The target is the flagellar secretion chaperone FliS from Betaproteobacteria.

Target sequence: MFSSRNYSPAGVYAELGRDSDVRSADPHRLIVLLFEGAESAIAIARVHAEQGNVAERGSHISKAIDIIANGLKASLDQQQGGELAIRLAALYDYMVSRLLWANMKNDIPTMDEVHGLLSEIHDAWNQIEPGKQQTR

Starting binder sequence: SLSREEIARKLRSGFARDFNEIEDKEEQKEFTEDWIEFAEKKFGTNPVPAEKKALRFAKVVLDLL

This is the structural model for those sequences.
């Protein structure tokens, strides 16, 4: 079973872009580091998957899972967050499940799926979290 | 009164706050290494769940630096 029955990725993503109440418990610099790290690990795993380097593929998939589960998910303020934070945590769990599947089957499209989801959430997170603003 | 769980969450939040004040990547790495050493000594060999989570988070961060 490779999808969560408790969440819709498209729905959570859309709400994240519209709802300024979703907050990370951690400062922006740390969240950006985590997104960039997870995205990079998946991209490297993808290269190794294409090259047939099974051990290196697995190593970088495991790194991505660790960052998602123990970094990004751990940063959510689930005690003060609403339903959106709970749904986002479930989306991270979905990504972990998909990465485990992708590694077991050497399925590059699934690696691309998770990378794309992370990139979309990363971009949406940058739009709602305080960051540098250009004044014109 | 604060439980070990609450103390661990506060230490973990302090780590993240102090990390954010450091711009230099090499200084971020040294700070994170020092924090992990302090936390491992403080939490001991049988850490409670929040202590395990705090250490794991800091180690994820260290691996990215």
């Amino acid at each position: 079973m490779f999808s969560s029955r408790n969440y819709s990725p498209a729905g959570v993503y859309a709400e994240l872009g519209r709802d300024s109440d979703v907050r990370s418990a951690d400062p922006h610099r740390l969240i950006v580091l985590l997104f960039e790290g997870a995205e990079s690990a998946i991209a490297i795993a993808r290269v190794h998957a294409e090259q047939g380097n099974v051990a290196e593929r697995g190593s970088h998939i495991s790194k991505a899972i660790d960052i998602i589960a123990n970094g990004l998910k751990a940063s959510l303020d689930q005690q003060q967050g609403g339903e959106l934070a709970i749904r986002l945590a479930a989306l991270y769990d979905y990504m972990v499940s998909r990465l485990l599947w992708a590694n077991m089957k050497n399925d590059i499209p699934t690696m691309d799926e998770v990378h794309g989801l992370l990139s979309e959430i990363h971009d949406a997170w940058n739009q709602i979290e305080p960051g540098k603003q250009q004044t014109r | 009164s604060l439980s070990r769980e609450e103390i661990a969450r506060k230490l973990r939040s302090g780590f993240a706050r102090d990390f954010n004040e450091i711009e230099d990547k090499e200084e971020q790495k040294e700070f994170t290494e020092d924090w992990i050493e302090f936390a491992e000594k403080k939490f001991g060999t049988n850490p409670v769940p929040a202590e395990k989570k705090a250490l794991r988070f800091a180690k994820v961060v260290l691996d990215l630096l």

All structures, and all effects of replacements on binding, are computed rather than measured.

The first variant, W35F, alters the binder's second helix, where Trp35 makes no stable contact with the target. The replacement is predicted to be beneficial, and the variant becomes the current lead. Phe35 rests against target Tyr7, which suggests that the smaller ring fits beside the tyrosine more readily than the bulky indole.

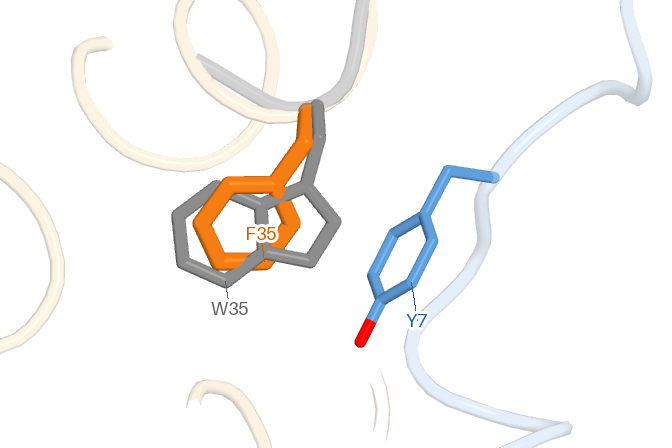
W35F near target Tyr7, with the old binder laid onto the new pose, the old side chain in gray, the new one in orange and target residues in blue. In every panel, a dashed line is a polar contact in that particular model; only those that persist from model to model count as bonds in the text.

In the first helix, K10H replaces a lysine that lies against target Leu16. This variant is predicted to bind worse than the current lead, so Lys10 stays. His10 still touches Leu16, and the contacts alone do not explain the decline.

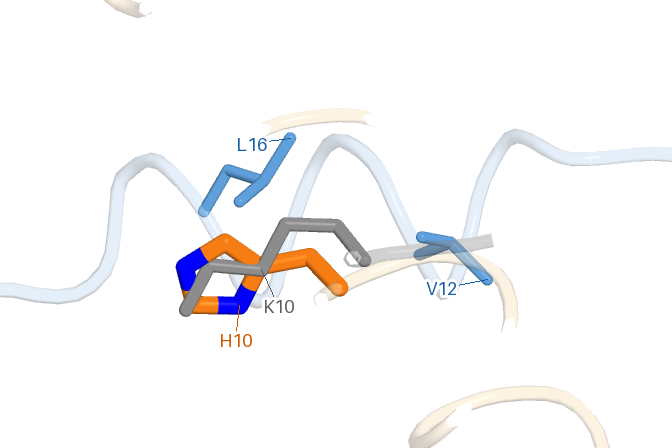
K10H beside target Val12 and Leu16.

Binder Glu21, at the end of the first helix, only grazes target Arg29. The replacement E21P is predicted to be strongly deleterious and is discarded. No reliable bound arrangement emerges for the variant. With so little direct contact to lose, the likely cause is the backbone: proline lacks an amide hydrogen and restricts the chain's geometry, which could distort this end of the helix.

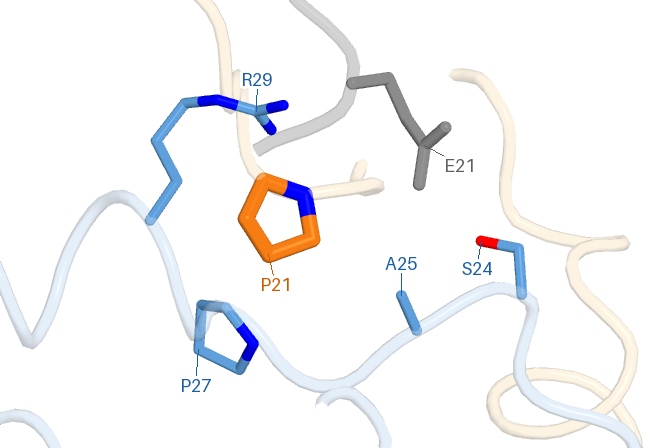
E21P laid onto the earlier design's pose, near target Ala25, Pro27 and Arg29.

V61W enlarges a residue of the third helix that sits against target Leu30. Predicted binding is far worse, and the valine is retained. The modelled binder no longer settles into a well-defined position on FliS, plausibly because an indole is too large for the space beside Leu30, however well its hydrophobicity suits that surface.

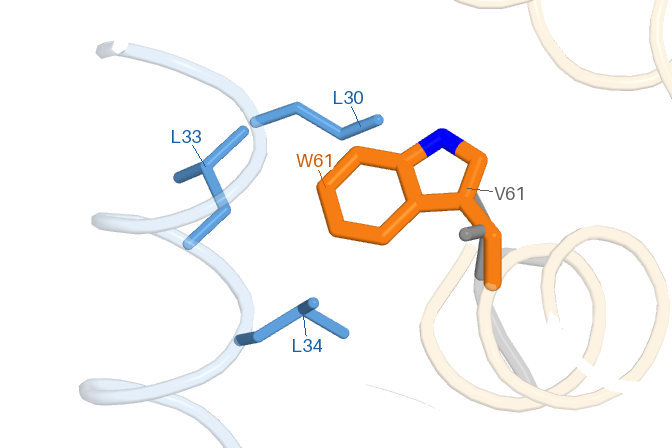
V61W with target Leu30, Leu33 and Leu34.

Arg9, in the binder's first helix, has no persistent partner on the target. Its replacement in R9Y is predicted to be neutral and is not carried forward. Tyr9 forms a hydrogen bond to target Asp77 and binder Ile22 meets target Tyr7, while binder Leu11 loses touch with target Val12. These changes may offset one another, and a new hydrogen bond need not improve a design.

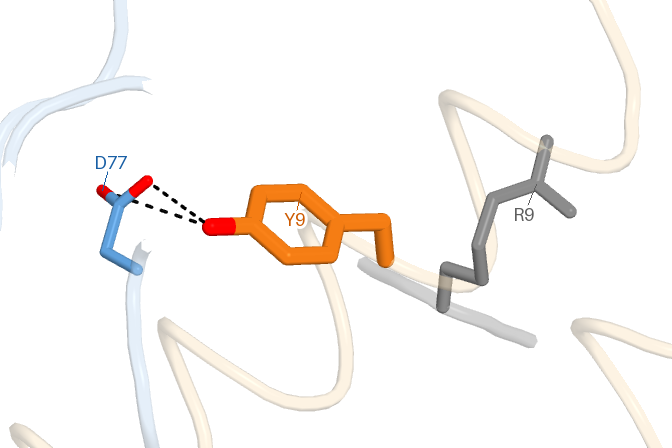
R9Y and target Asp77.

E27D/F35P changes two residues of the second helix: Glu27, which brushes target Ser3, and Phe35, which lies on target Tyr7. The pair is predicted to be highly deleterious and is rejected. The variant cannot be placed on the target with confidence. Proline is the likelier cause, since it removes the aromatic ring and can break the helix, but neither replacement is tested alone.

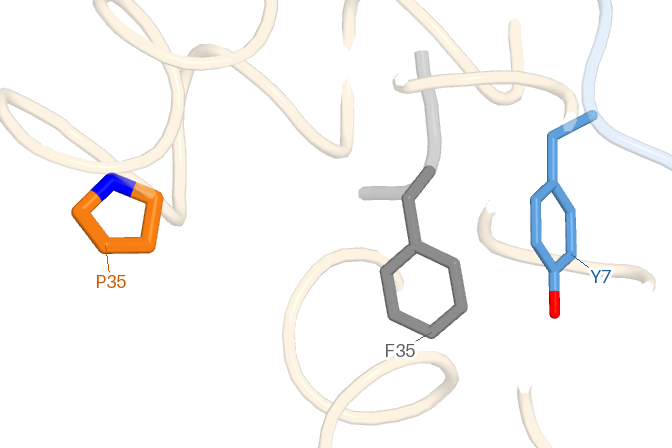
F35P near target Tyr7, with the variant laid onto the earlier design's pose.

Further along that helix, F38M replaces a ring that contacts target Tyr7 and Pro9. The variant is predicted to bind worse, leaving the current lead in place. Met38 finds no lasting contact and the binder shifts, separating its Leu11 from target Val12 and its Phe31 from target Tyr7. The rigid ring probably braces this part of the interface in a way that flexible methionine cannot.

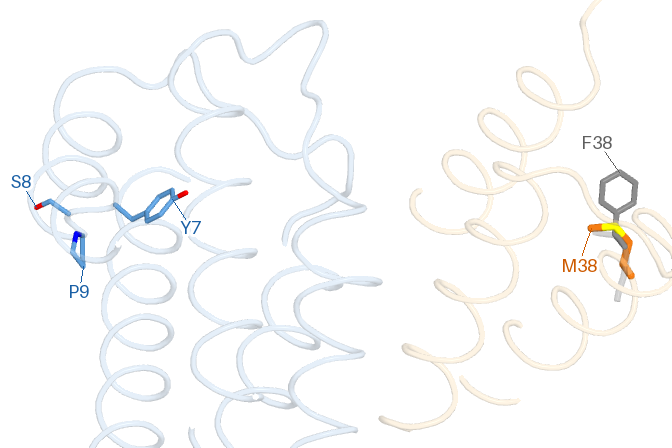
F38M with target Tyr7, Ser8 and Pro9.

V61A shortens the third-helix valine that adjoins target Leu30. A large loss of binding is predicted, and Val61 is again kept. Ala61 scarcely reaches target Leu30 and Leu33, presumably leaving a gap in the hydrophobic packing. Taken with V61W, this points to a site with a narrow tolerance for side-chain size.

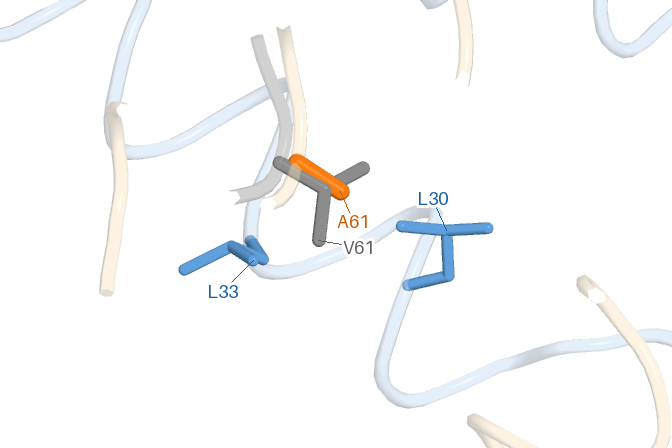
V61A beside target Leu30 and Leu33.

Also in the third helix, binder Arg56 forms a salt bridge with target Asp66 and leans on target Asn70. R56K is predicted to be neutral, so the arginine remains. Lys56 preserves both interactions, and binder Phe38 gains a contact with target Val12. Either long, positively charged side chain appears to fit here.

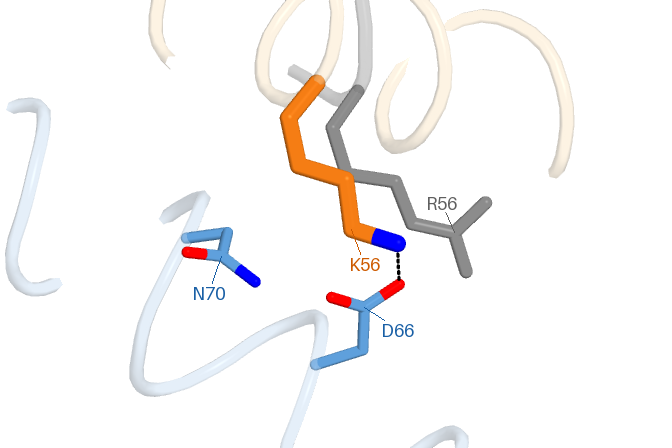
R56K with target Asp66 and Asn70.

R12Q removes the charge from a first-helix residue that, in the current lead, forms a salt bridge with target Asp77. The variant is predicted to bind better and becomes the current lead, carrying W35F/R12Q. Gln12 makes only a glancing contact with target Ala74, which does not account for the gain. One possibility is that the salt bridge fails to repay the cost of ordering and desolvating an arginine.

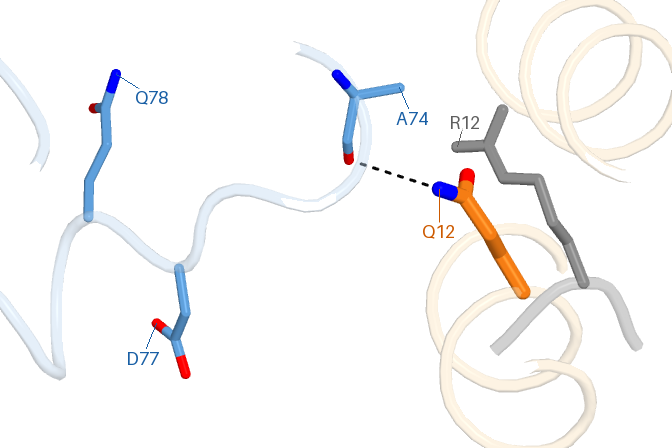
R12Q among target Ala74, Asp77 and Gln78.

In the loop after the first helix, binder Ile22 makes a hydrogen bond through its backbone to target Arg29. I22V is predicted to be deleterious and is set aside. Val22 loses that bond and keeps only marginal contact with Arg29. Because valine has the same backbone groups, the longer isoleucine side chain may help hold the loop in position.

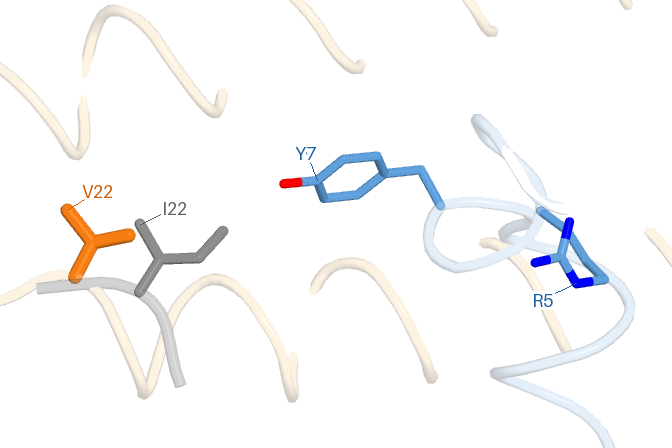
I22V near target Arg5 and Tyr7.

I7Y/N20S alters both ends of the first helix. Ile7 lightly touches target Leu16, whereas Asn20 lies against target Pro27 and Arg29, hydrogen-bonds to the backbone of His28 and Arg29, and bonds to Arg29 through its own backbone. The combination is predicted to be beneficial, and both replacements enter the current lead.

Tyr7 lies across target Tyr13 and Leu16. Ser20 keeps the packing and its own backbone bond, but now hydrogen-bonds to the backbone of target Pro27 and Leu30. Elsewhere, binder Phe15 reaches target Leu30 and binder Arg17 reaches target Ala25. A broader aromatic surface and a compact hydroxyl at the start of a target helix could each help, although their contributions cannot be separated.

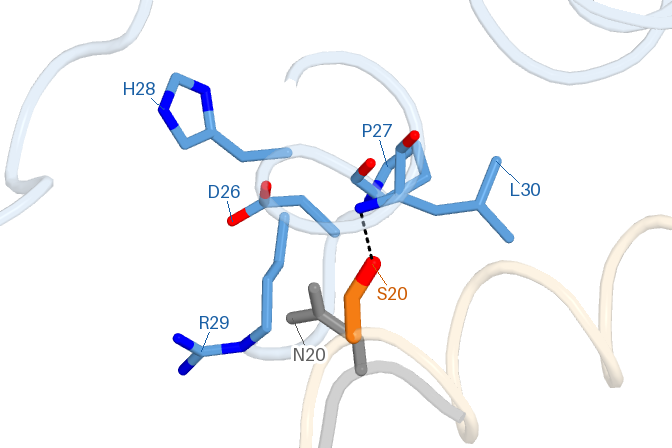
N20S with target Pro27, His28, Arg29 and Leu30.

E21I/R56N replaces binder Glu21, now in faint contact with target Ala25, and binder Arg56, which pairs with target Asp66 and touches Asn70. Predicted binding is essentially unchanged, and the current lead stands. Ile21 has no stable contact, and Asn56 retains Asn70 without the salt bridge. Binder Ser20 gains a hydrogen bond to the backbone of target Arg29, while binder Tyr7 and Leu11 part from target Leu16. Unless these effects compensate for one another, neither Glu21 nor the salt bridge seems essential.

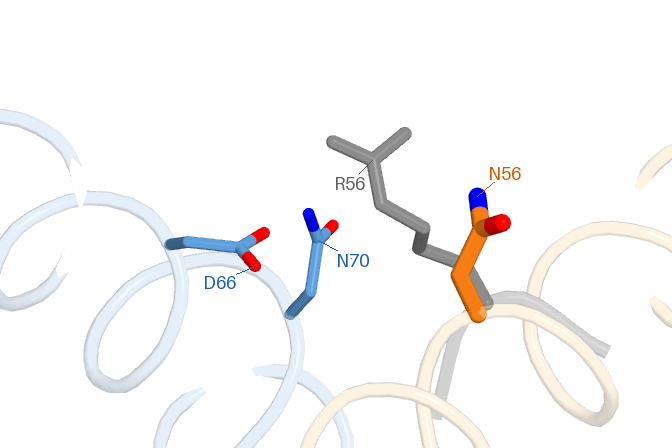
R56N beside target Asp66 and Asn70.

S20M puts a longer, nonpolar side chain in place of the binder serine that bonds to the backbone of target Pro27 and Leu30. The variant is predicted to bind far worse and is dropped. Met20 touches target Pro27, Arg29 and Leu30 and keeps the backbone bond to Arg29, but the side-chain hydrogen bonds vanish and binder Phe15 leaves Leu30. Since asparagine and serine both bond to the target backbone, this site appears to need a small polar group.

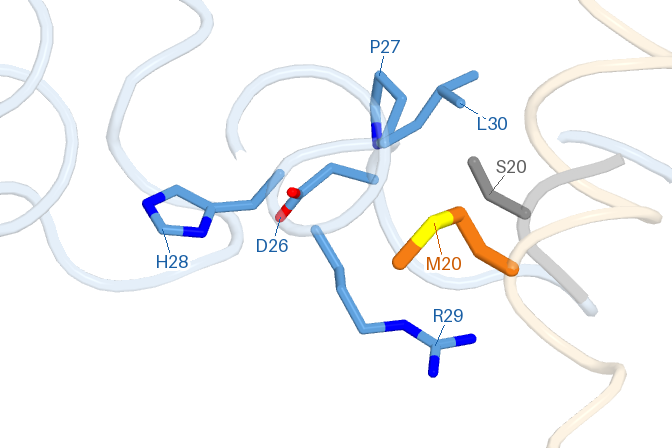
S20M among target Pro27, His28, Arg29 and Leu30.

R9K/R17K exchanges two arginines of the first helix. Arg9 now skims target Gln78, while Arg17 forms a salt bridge with target Glu15 and rests on Ala25. Together the replacements are predicted to be neutral, and neither is adopted. Lys9 still skims Gln78, Lys17 keeps Ala25 but not the salt bridge, and binder Ser20 adds a bond to the backbone of target Arg29. The pairing with Glu15 therefore looks dispensable.

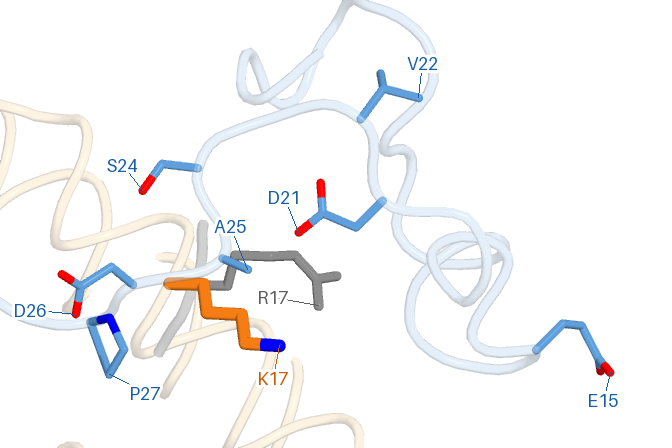
R17K with target Glu15, Asp21, Ala25 and Asp26.

R17L places an uncharged, branched side chain at the same binder position, facing target Glu15 and Ala25. This is predicted to be severely deleterious, so Arg17 is kept. Leu17 contacts target Arg23 instead, and binder Ser20 loses its packing against target Arg29 and its bonds to Pro27 and Leu30. New contacts from binder Phe35, Lys42 and Asp63 to target Pro9, Tyr13 and Lys63, respectively, do not compensate. Given that lysine is tolerated, a long cationic residue near this acidic stretch of the target may help keep Ser20 seated.

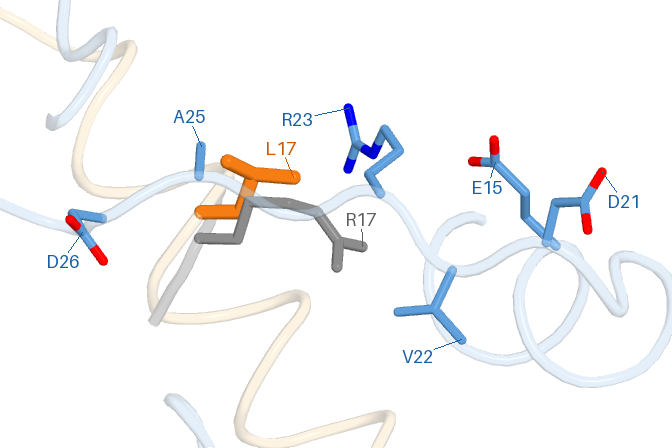
R17L with target Glu15, Arg23 and Ala25.

L11V trims a first-helix leucine that lies against target Leu16. The predicted effect is neutral, and Leu11 is retained. Val11 only just reaches target Tyr13 and Leu16, suggesting that close packing from this position contributes little.

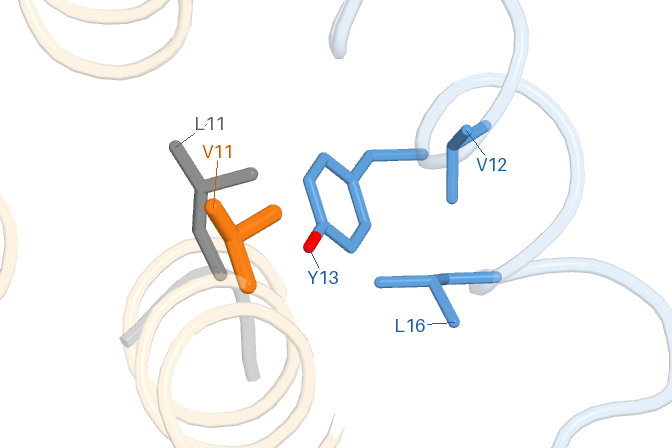
L11V near target Val12, Tyr13 and Leu16.

The best design overall carries I7Y/R12Q/N20S/W35F. It is predicted to bind far better than the starting binder, and its interface is modelled with confidence.

Final binder sequence: SLSREEYARKLQSGFARDFSEIEDKEEQKEFTEDFIEFAEKKFGTNPVPAEKKALRFAKVVLDLL

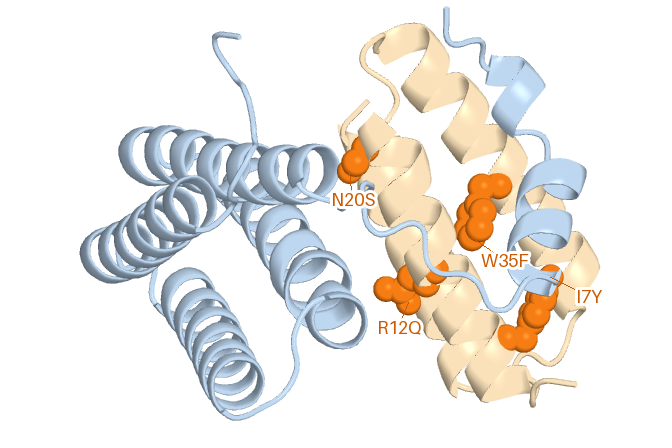
The final complex, with the target in pale blue, the binder in pale orange and the side chains that differ from the start as orange spheres.

The predictions favor a binder that covers the hydrophobic surface around target Leu30, Leu33, Leu34 and Ile67, here using Phe15, Phe19, Phe57, Val60, Val61 and Leu64. At binder position 61, valine is strongly preferred to both alanine and tryptophan. Nearby, the target backbone from Pro27 to Leu30 is best met by a small hydrogen-bonding residue at binder position 20, supported by arginine or lysine at 17 and isoleucine at 22.

Along the target's N-terminal helix, the favored binder residues are aromatic: phenylalanine at 38, phenylalanine over tryptophan at 35 (although its contact with target Tyr7 does not persist in the final model), and tyrosine at 7, assessed only alongside Ser20. Glutamine is preferred to arginine at 12, where it ultimately bonds to the backbone of target Ala74 and touches Gln78. Binder positions 9, 11 and 56 appear more permissive, and the salt bridges examined seem to add little. The predictions argue against prolines in the binder's helices, large changes of size at 61, and nonpolar side chains at 17 or 20.